The starting design is a 69-residue minibinder that lays two helices against nicotinate-nucleotide adenylyltransferase from Xanthomonas.

Target sequence: MPSLDFRFSGSPVPGPRSRTLHLIYGGTFDPIHNGHLAIARAARDAFAVPVRLMPAADPPHRQAPGADARQRCEMLALAIAGEAGLLLDRHELQRALAQPGVASYSIDTVRELRAELGPATSLALLIGADSLVGFNTWRDWRGLLDAVHLVVADRADSGWERALPAELAQALAGRWAASP

Starting binder: MSRRRKERNENGLTYDEVLNIELEDVLERQTELWKKLMKVDKDSEEYRRLMEEFKQADEKYEELMEELR

Backbone model:
Amino acid sequence: MPSLDFRFSGSPVPGPRSRTLHLIYGGTFDPIHNGHLAIARAARDAFAVPVRLMPAADPPHRQAPGADARQRCEMLALAIAGEAGLLLDRHELQRALAQPGVASYSIDTVRELRAELGPATSLALLIGADSLVGFNTWRDWRGLLDAVHLVVADRADSGWERALPAELAQALAGRWAASP
Amino acid sequence: MSRRRKERNENGLTYDEVLNIELEDVLERQTELWKKLMKVDKDSEEYRRLMEEFKQADEKYEELMEELR
Repeated sequence: MPSLDFRFSGSPVPGPRSRTLHLIYGGTFDPIHNGHLAIARAARDAFAVPVRLMPAADPPHRQAPGADARQRCEMLALAIAGEAGLLLDRHELQRALAQPGVASYSIDTVRELRAELGPATSLALLIGADSLVGFNTWRDWRGLLDAVHLVVADRADSGWERALPAELAQALAGRWAASP
Repeated sequence: MSRRRKERNENGLTYDEVLNIELEDVLERQTELWKKLMKVDKDSEEYRRLMEEFKQADEKYEELMEELR
């Protein structure tokens, strides 16, 4: 098993201390595989909270790379069925079904979740280090850094920190913490 | 209909703010249940009871999230 560490990018948002942590693991999961499950379990155990796996919607102008979002969600549900602390979140699938042809962006998901959860719950987004390398291409990625705690799953000796674009590395400088 | 959700109750809270508080309690309950499940033999009666409670808490979570949408 590869060794996993977690890096936490804290955003100092003014407000009261949170009693709870809402931890979302977003990804395409096409399909869910043992690498995804290893990350989810490690995060669940390390933070002692449930992890909510949230499959991405299909992109509006691109052929699905295999299974469509509904199929990916069904495979994910089967993969985690009965496993304590791993939960399925259908937020992005439900939004895509309600708004056909509209592109799905993580900044929209996070803002919707914040509105639903209210101001007190701490919200964290779990991503793999390979996804972090391209994070500065995400819609309003600076707004995302301010809106959620970013939790990065890191394989030992992956070298991902050296691969970060300069502007992303600068934005994350001083935000790293050992824990939420 | 929708205007009822914007009115504040006797404690100064809107309908959605009350649901947010209930949701925080459910999330805390799920975390507490998970922490207990980590310590209990998966083949035990206690594990089965805690898993049912966790499932019930998750059903309440989904109910609250649907209402907040």

On the binder's first helix, Trp34 rests among target residues Arg44, Ala48, Val49, Ala84 and Gly85. The second helix runs from the target's Ala84 past Leu87 and Arg52 to Glu116. All structures and outcomes here are computed predictions, untested by experiment.

The first variant, K35R, changes a first-helix lysine lying against target Ala48. Evaluated for its predicted effect on binding, it is favorable. Arginine keeps that contact and hydrogen-bonds to the Ala48 backbone, while binder Thr31 gains a bond to target Thr20. The guanidinium group probably reaches the backbone more readily than lysine's amine. This variant becomes the running best.

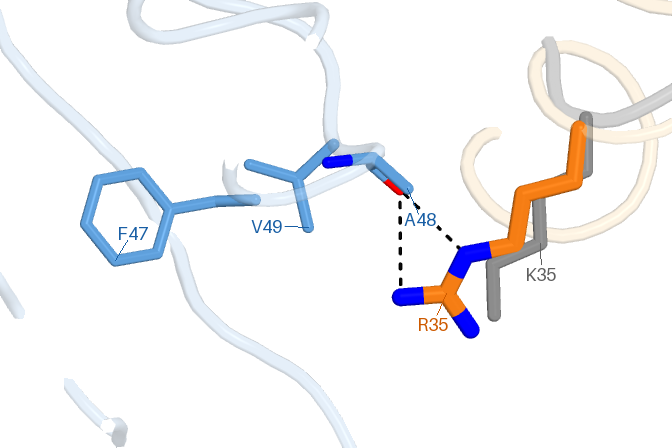
K35R, with the old side chain gray, the new one orange, and target Phe47, Ala48 and Val49 blue. Each close-up shows one of several predicted models, with close polar atoms joined by dashes; the text goes by what most predictions agree on, which may be fewer bonds.

M65Y replaces a second-helix methionine touching target Glu116. In this binder, it greatly reduces predicted binding. Tyrosine hydrogen-bonds to target His91 and Glu116, though binder Asn20 loses touch with target Gly118. The contacts hardly explain so large a drop; perhaps the ring is too bulky.

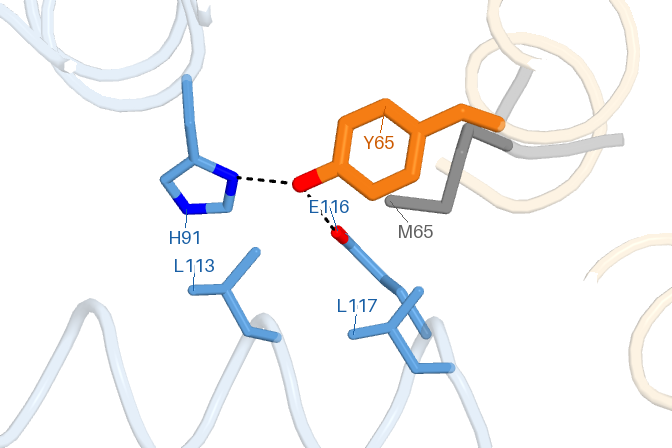
M65Y beside target His91, Glu116 and Leu117.

D58W replaces the second-helix aspartate that forms a salt bridge with target Arg52. Grafting it onto the running best sharply loosens the modelled grip. The variant cannot be placed reliably, plausibly because a large ring displaces a compact charged partner.

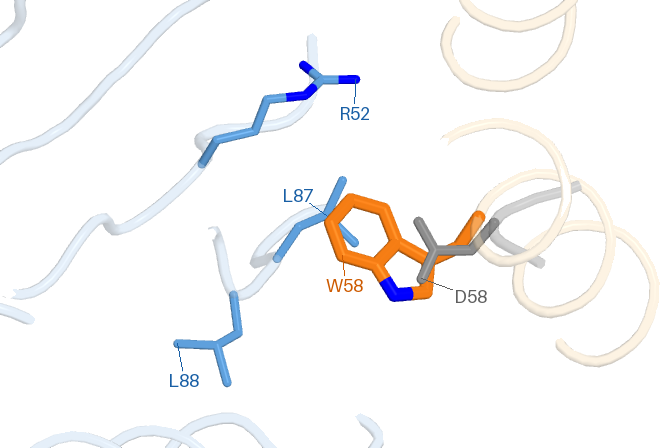
D58W near target Arg52, Leu87 and Leu88.

F54I alters a second-helix phenylalanine resting on target Pro50 and Leu87. The computed call on binding is unfavorable. Isoleucine only grazes target Ala84, and binder Trp34 loses contact with Pro50. The shorter, branched side chain apparently cannot cover this nonpolar patch.

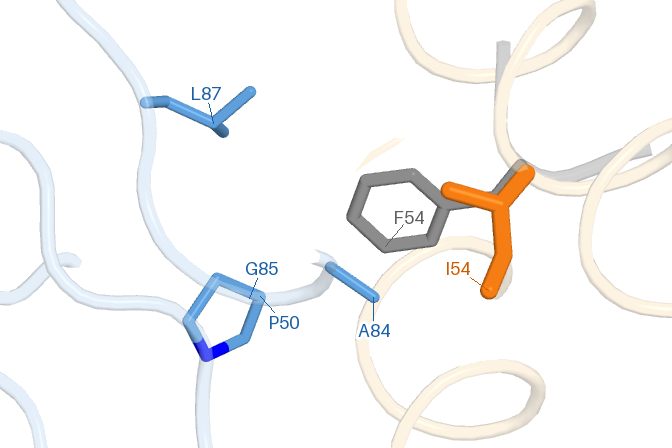
F54I among target Pro50, Ala84 and Leu87.

R35M removes the arginine bonded to the backbone of target Ala48. Here the mutation is predicted to reduce binding. Methionine merely brushes Ala48 and has no side-chain donor, supporting the idea that the hydrogen bond matters.

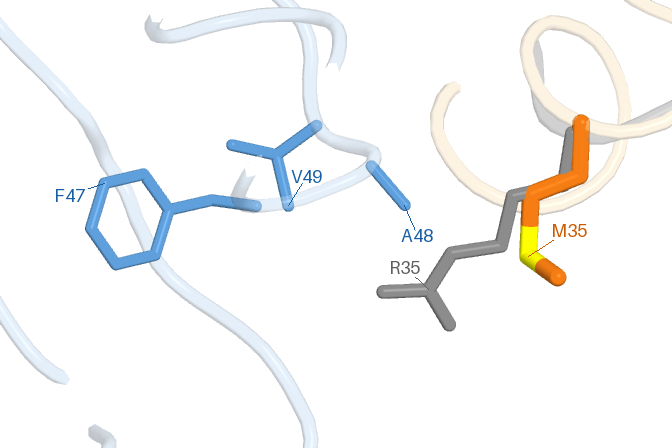
R35M beside target Phe47, Ala48 and Val49.

F54Y adds a hydroxyl to the ring over target Pro50 and Leu87. On the running best, it greatly weakens the predicted hold. No dependable bound arrangement emerges; burying a polar group against this patch may be costly.

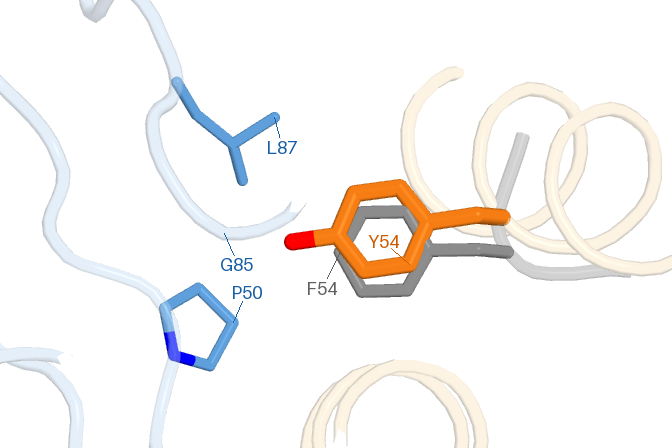
F54Y near target Pro50, Gly85 and Leu87.

L23F enlarges a first-helix leucine that meets target Leu117. The verdict on predicted binding is unfavorable. Phenylalanine touches both Glu116 and Leu117, and new hydrogen bonds appear elsewhere, so the contacts do not explain the decline.

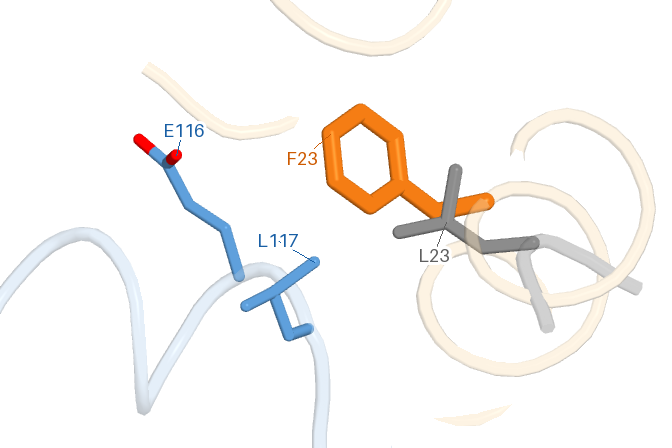
L23F beside target Glu116 and Leu117.

L23K puts a charge at the same position, against target Leu117. In this binder, it cuts expected binding severely. Lysine retains that contact and bonds to the target's Glu116 backbone, but binder Asn20 loses its own bond there. The lysine may be displacing its neighbor.

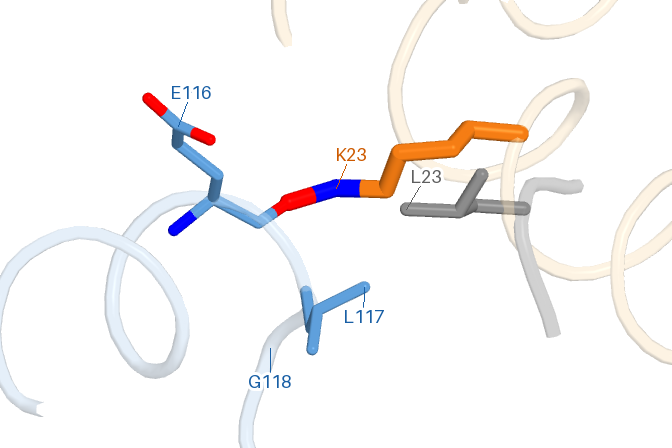
L23K near target Glu116, Leu117 and Gly118.

M65I returns to the methionine against target Glu116. Grafting it in greatly improves the predicted grip, and it joins K35R in the running best. Isoleucine touches the same residue, so no new contact accounts for the gain. A compact, less flexible side chain may fit more easily than methionine or tyrosine.

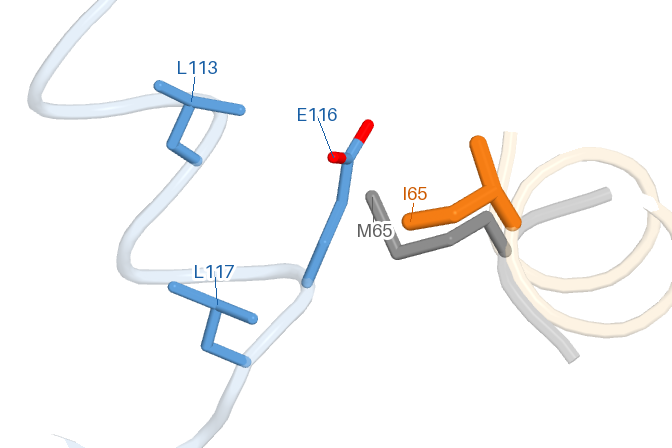
M65I beside target Leu113, Glu116 and Leu117.

F54M+Y61F+L68Y+R69K changes the second helix and the tail. Beforehand, Phe54 covers target Pro50 and Leu87, Tyr61 meets target His22 and Arg52, and Leu68 touches target Glu116. Arg69 pairs with that glutamate and hydrogen-bonds to target His91 and Gln94. The computed call on binding is strongly unfavorable. Met54 has no stable partner, Phe61 keeps only His22, and Lys69 only Gln94. Binder Asp58 also loses its salt bridge. These losses probably outweigh Tyr68's new bond to the target's Ala115 backbone, though no single mutation can be blamed.

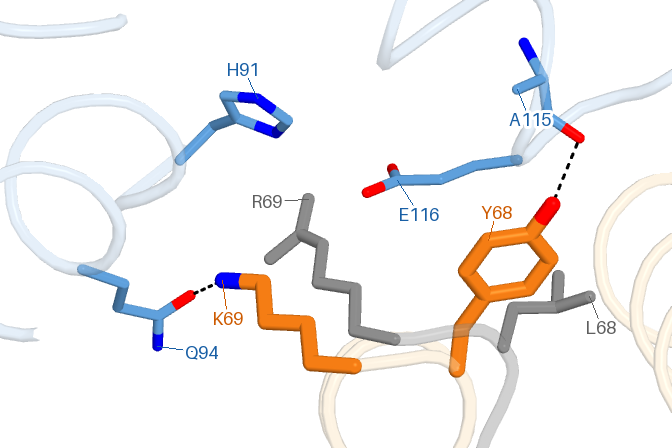
R69K and L68Y with target His91, Gln94, Ala115 and Glu116.

T31A trims a first-helix threonine that now only skims target Thr20, Ala48, Val49 and Pro50. It leaves predicted binding essentially unaltered and is not kept. Alanine still skims the last three, suggesting that the hydroxyl contributes little.

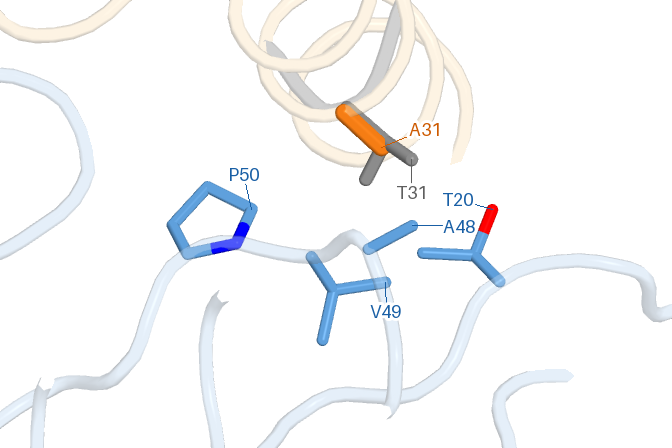
T31A near target Thr20, Ala48, Val49 and Pro50.

M38R replaces a first-helix methionine lying on target Ala48. Adding it leaves the modelled grip about the same, so the running best stands. Arginine bonds to the backbone of target Asp45 instead, apparently an even trade.

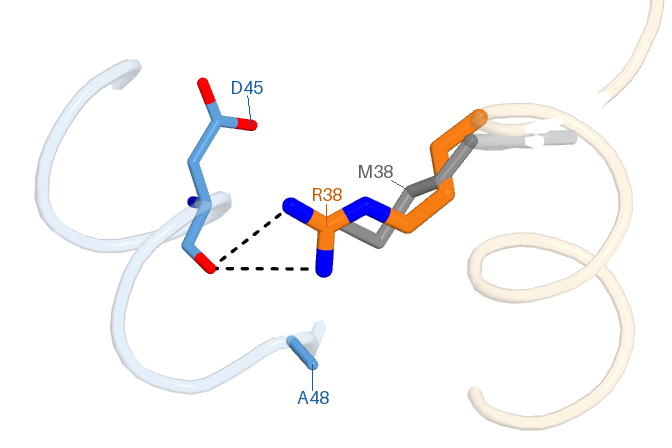
M38R beside target Asp45 and Ala48.

N20Q+T31A+M38R+E62Q combines those two mutations with two more. First-helix Asn20 bonds to the target's Glu116 backbone and touches Leu117 and Gly118, while second-helix Glu62 grazes target Leu88. Evaluated together, they are favorable for predicted binding, and all four enter the running best. Gln20 shifts its bond to the target's Ala115 backbone, Arg38 both bonds to and rests on target Asp45, and binder Leu37 reaches target Ala84. Ala31 remains marginal, and Gln62 makes no lasting contact. Since T31A and M38R are each neutral alone, the gain may come from either glutamine or from the combination.

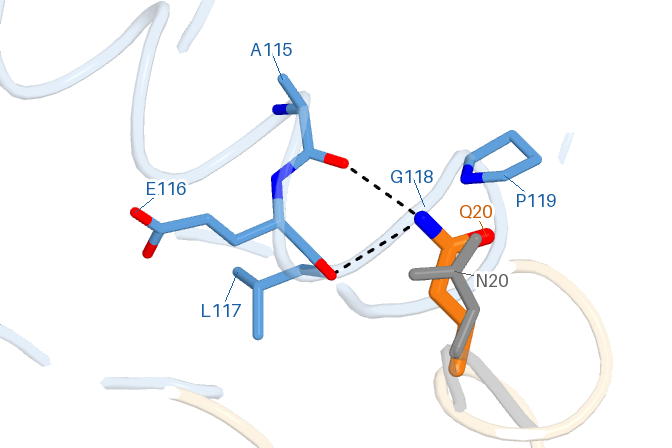
N20Q along target residues Ala115 to Pro119.

Y61H shrinks the second-helix ring lying against target His22 and Arg52. In this binder, it reduces predicted binding. Histidine hydrogen-bonds to Arg52, but the packing disappears, as does binder Asp58's salt bridge. Tyrosine may help position Arg52, since that bridge also vanishes in the variant containing Y61F.

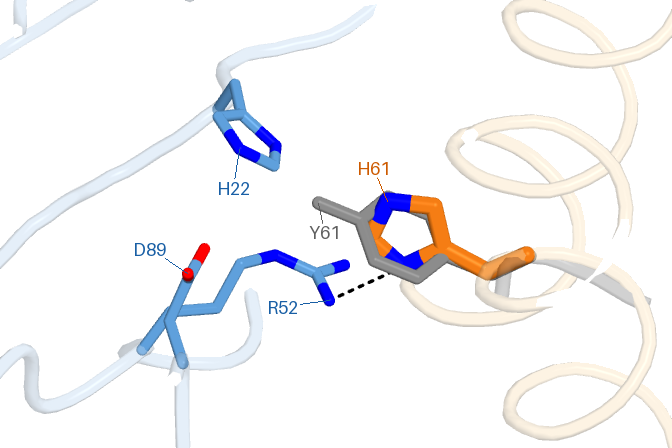
Y61H near target His22, Arg52 and Asp89.

D58Q neutralizes the aspartate that pairs with target Arg52 and touches Leu87. Grafted onto the running best, it leaves the expected grip roughly unchanged and is not retained. Glutamine hydrogen-bonds to Arg52 and still meets Leu87, so a neutral polar partner seems sufficient.

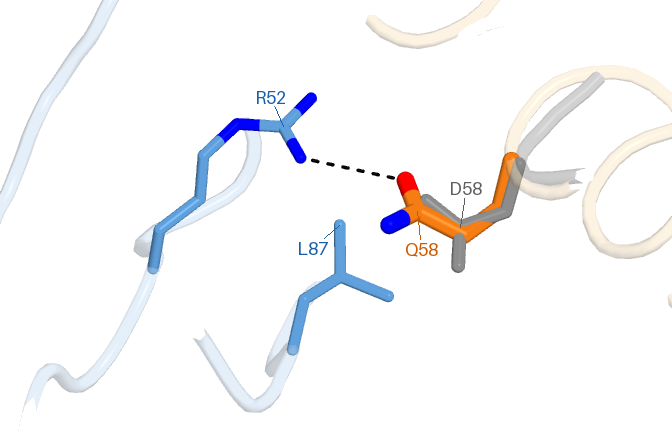
D58Q beside target Arg52 and Leu87.

L23N+L27F+E28V+R38I reworks the first helix, where Leu23 meets target Leu117, Leu27 meets target His22, Glu28 brushes target Arg19 and Thr20, and Arg38 bonds to target Asp45. The call on predicted binding is strongly unfavorable. The binder finds no trustworthy placement. Lost leucine packing could contribute, but the four effects cannot be separated.

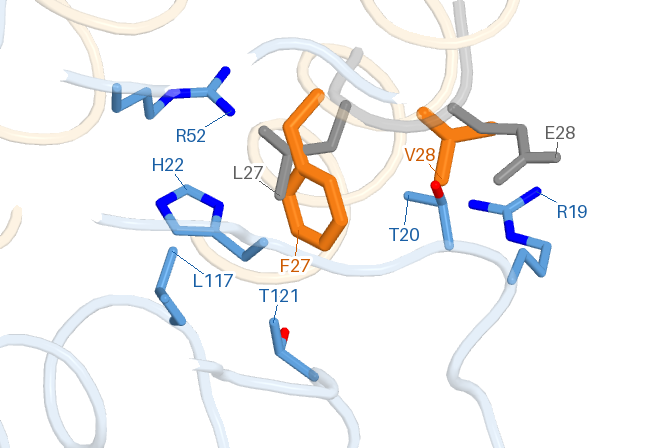
L27F and E28V near target Arg19, Thr20, His22 and Leu117.

E28Q removes the charge from that glutamate near target Arg19 and Thr20. It makes little difference to predicted binding and is not carried forward. Glutamine just brushes Thr20, consistent with a peripheral position.

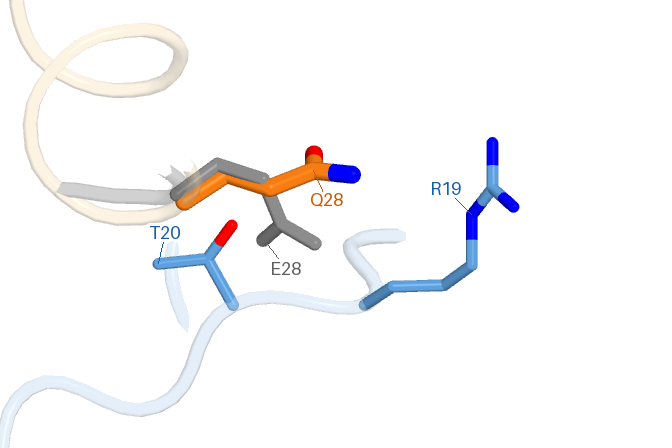
E28Q beside target Arg19 and Thr20.

The best design overall carries N20Q+T31A+K35R+M38R+E62Q+M65I. Its interface is modelled with confidence, and it is predicted to bind far better than the starting design.

Final binder: MSRRRKERNENGLTYDEVLQIELEDVLERQAELWRKLRKVDKDSEEYRRLMEEFKQADEKYQELIEELR

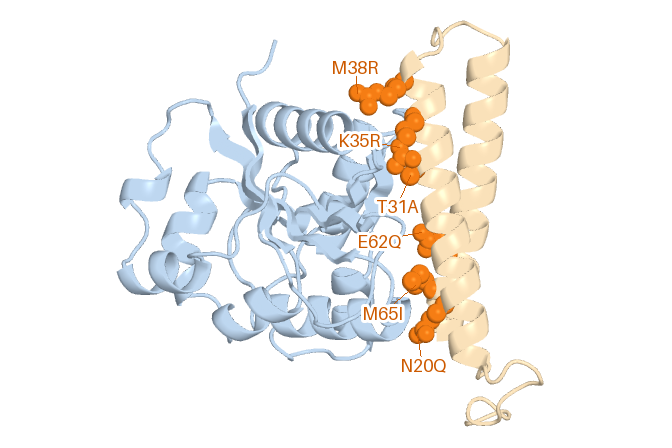
The final complex, with the target pale blue, the binder pale orange and the mutated side chains as orange spheres.

Against this target, the predictions favor a binder with a nonpolar center: Trp34, never varied here, over the target's Ala48 and Ala84 loops, Phe54 on target Pro50 and Leu87, Tyr61 against target His22 and Arg52, and Leu23 on target Leu117. At binder position 65, they strongly prefer compact isoleucine.

Around that center, they favor side chains that hydrogen-bond to the target's backbone, most clearly Arg35, with Gln20 and Arg38 supported only as part of a group. Binder position 58 accepts aspartate or glutamine opposite target Arg52, binder Arg69 links to target His91, Gln94 and Glu116, and binder positions 28 and 31 tolerate modest changes. The predictions argue against large rings at binder positions 23, 58 and 65, lysine at 23, methionine at 35, and the tested replacements of Phe54 and Tyr61, even when a substitution brings a new hydrogen bond.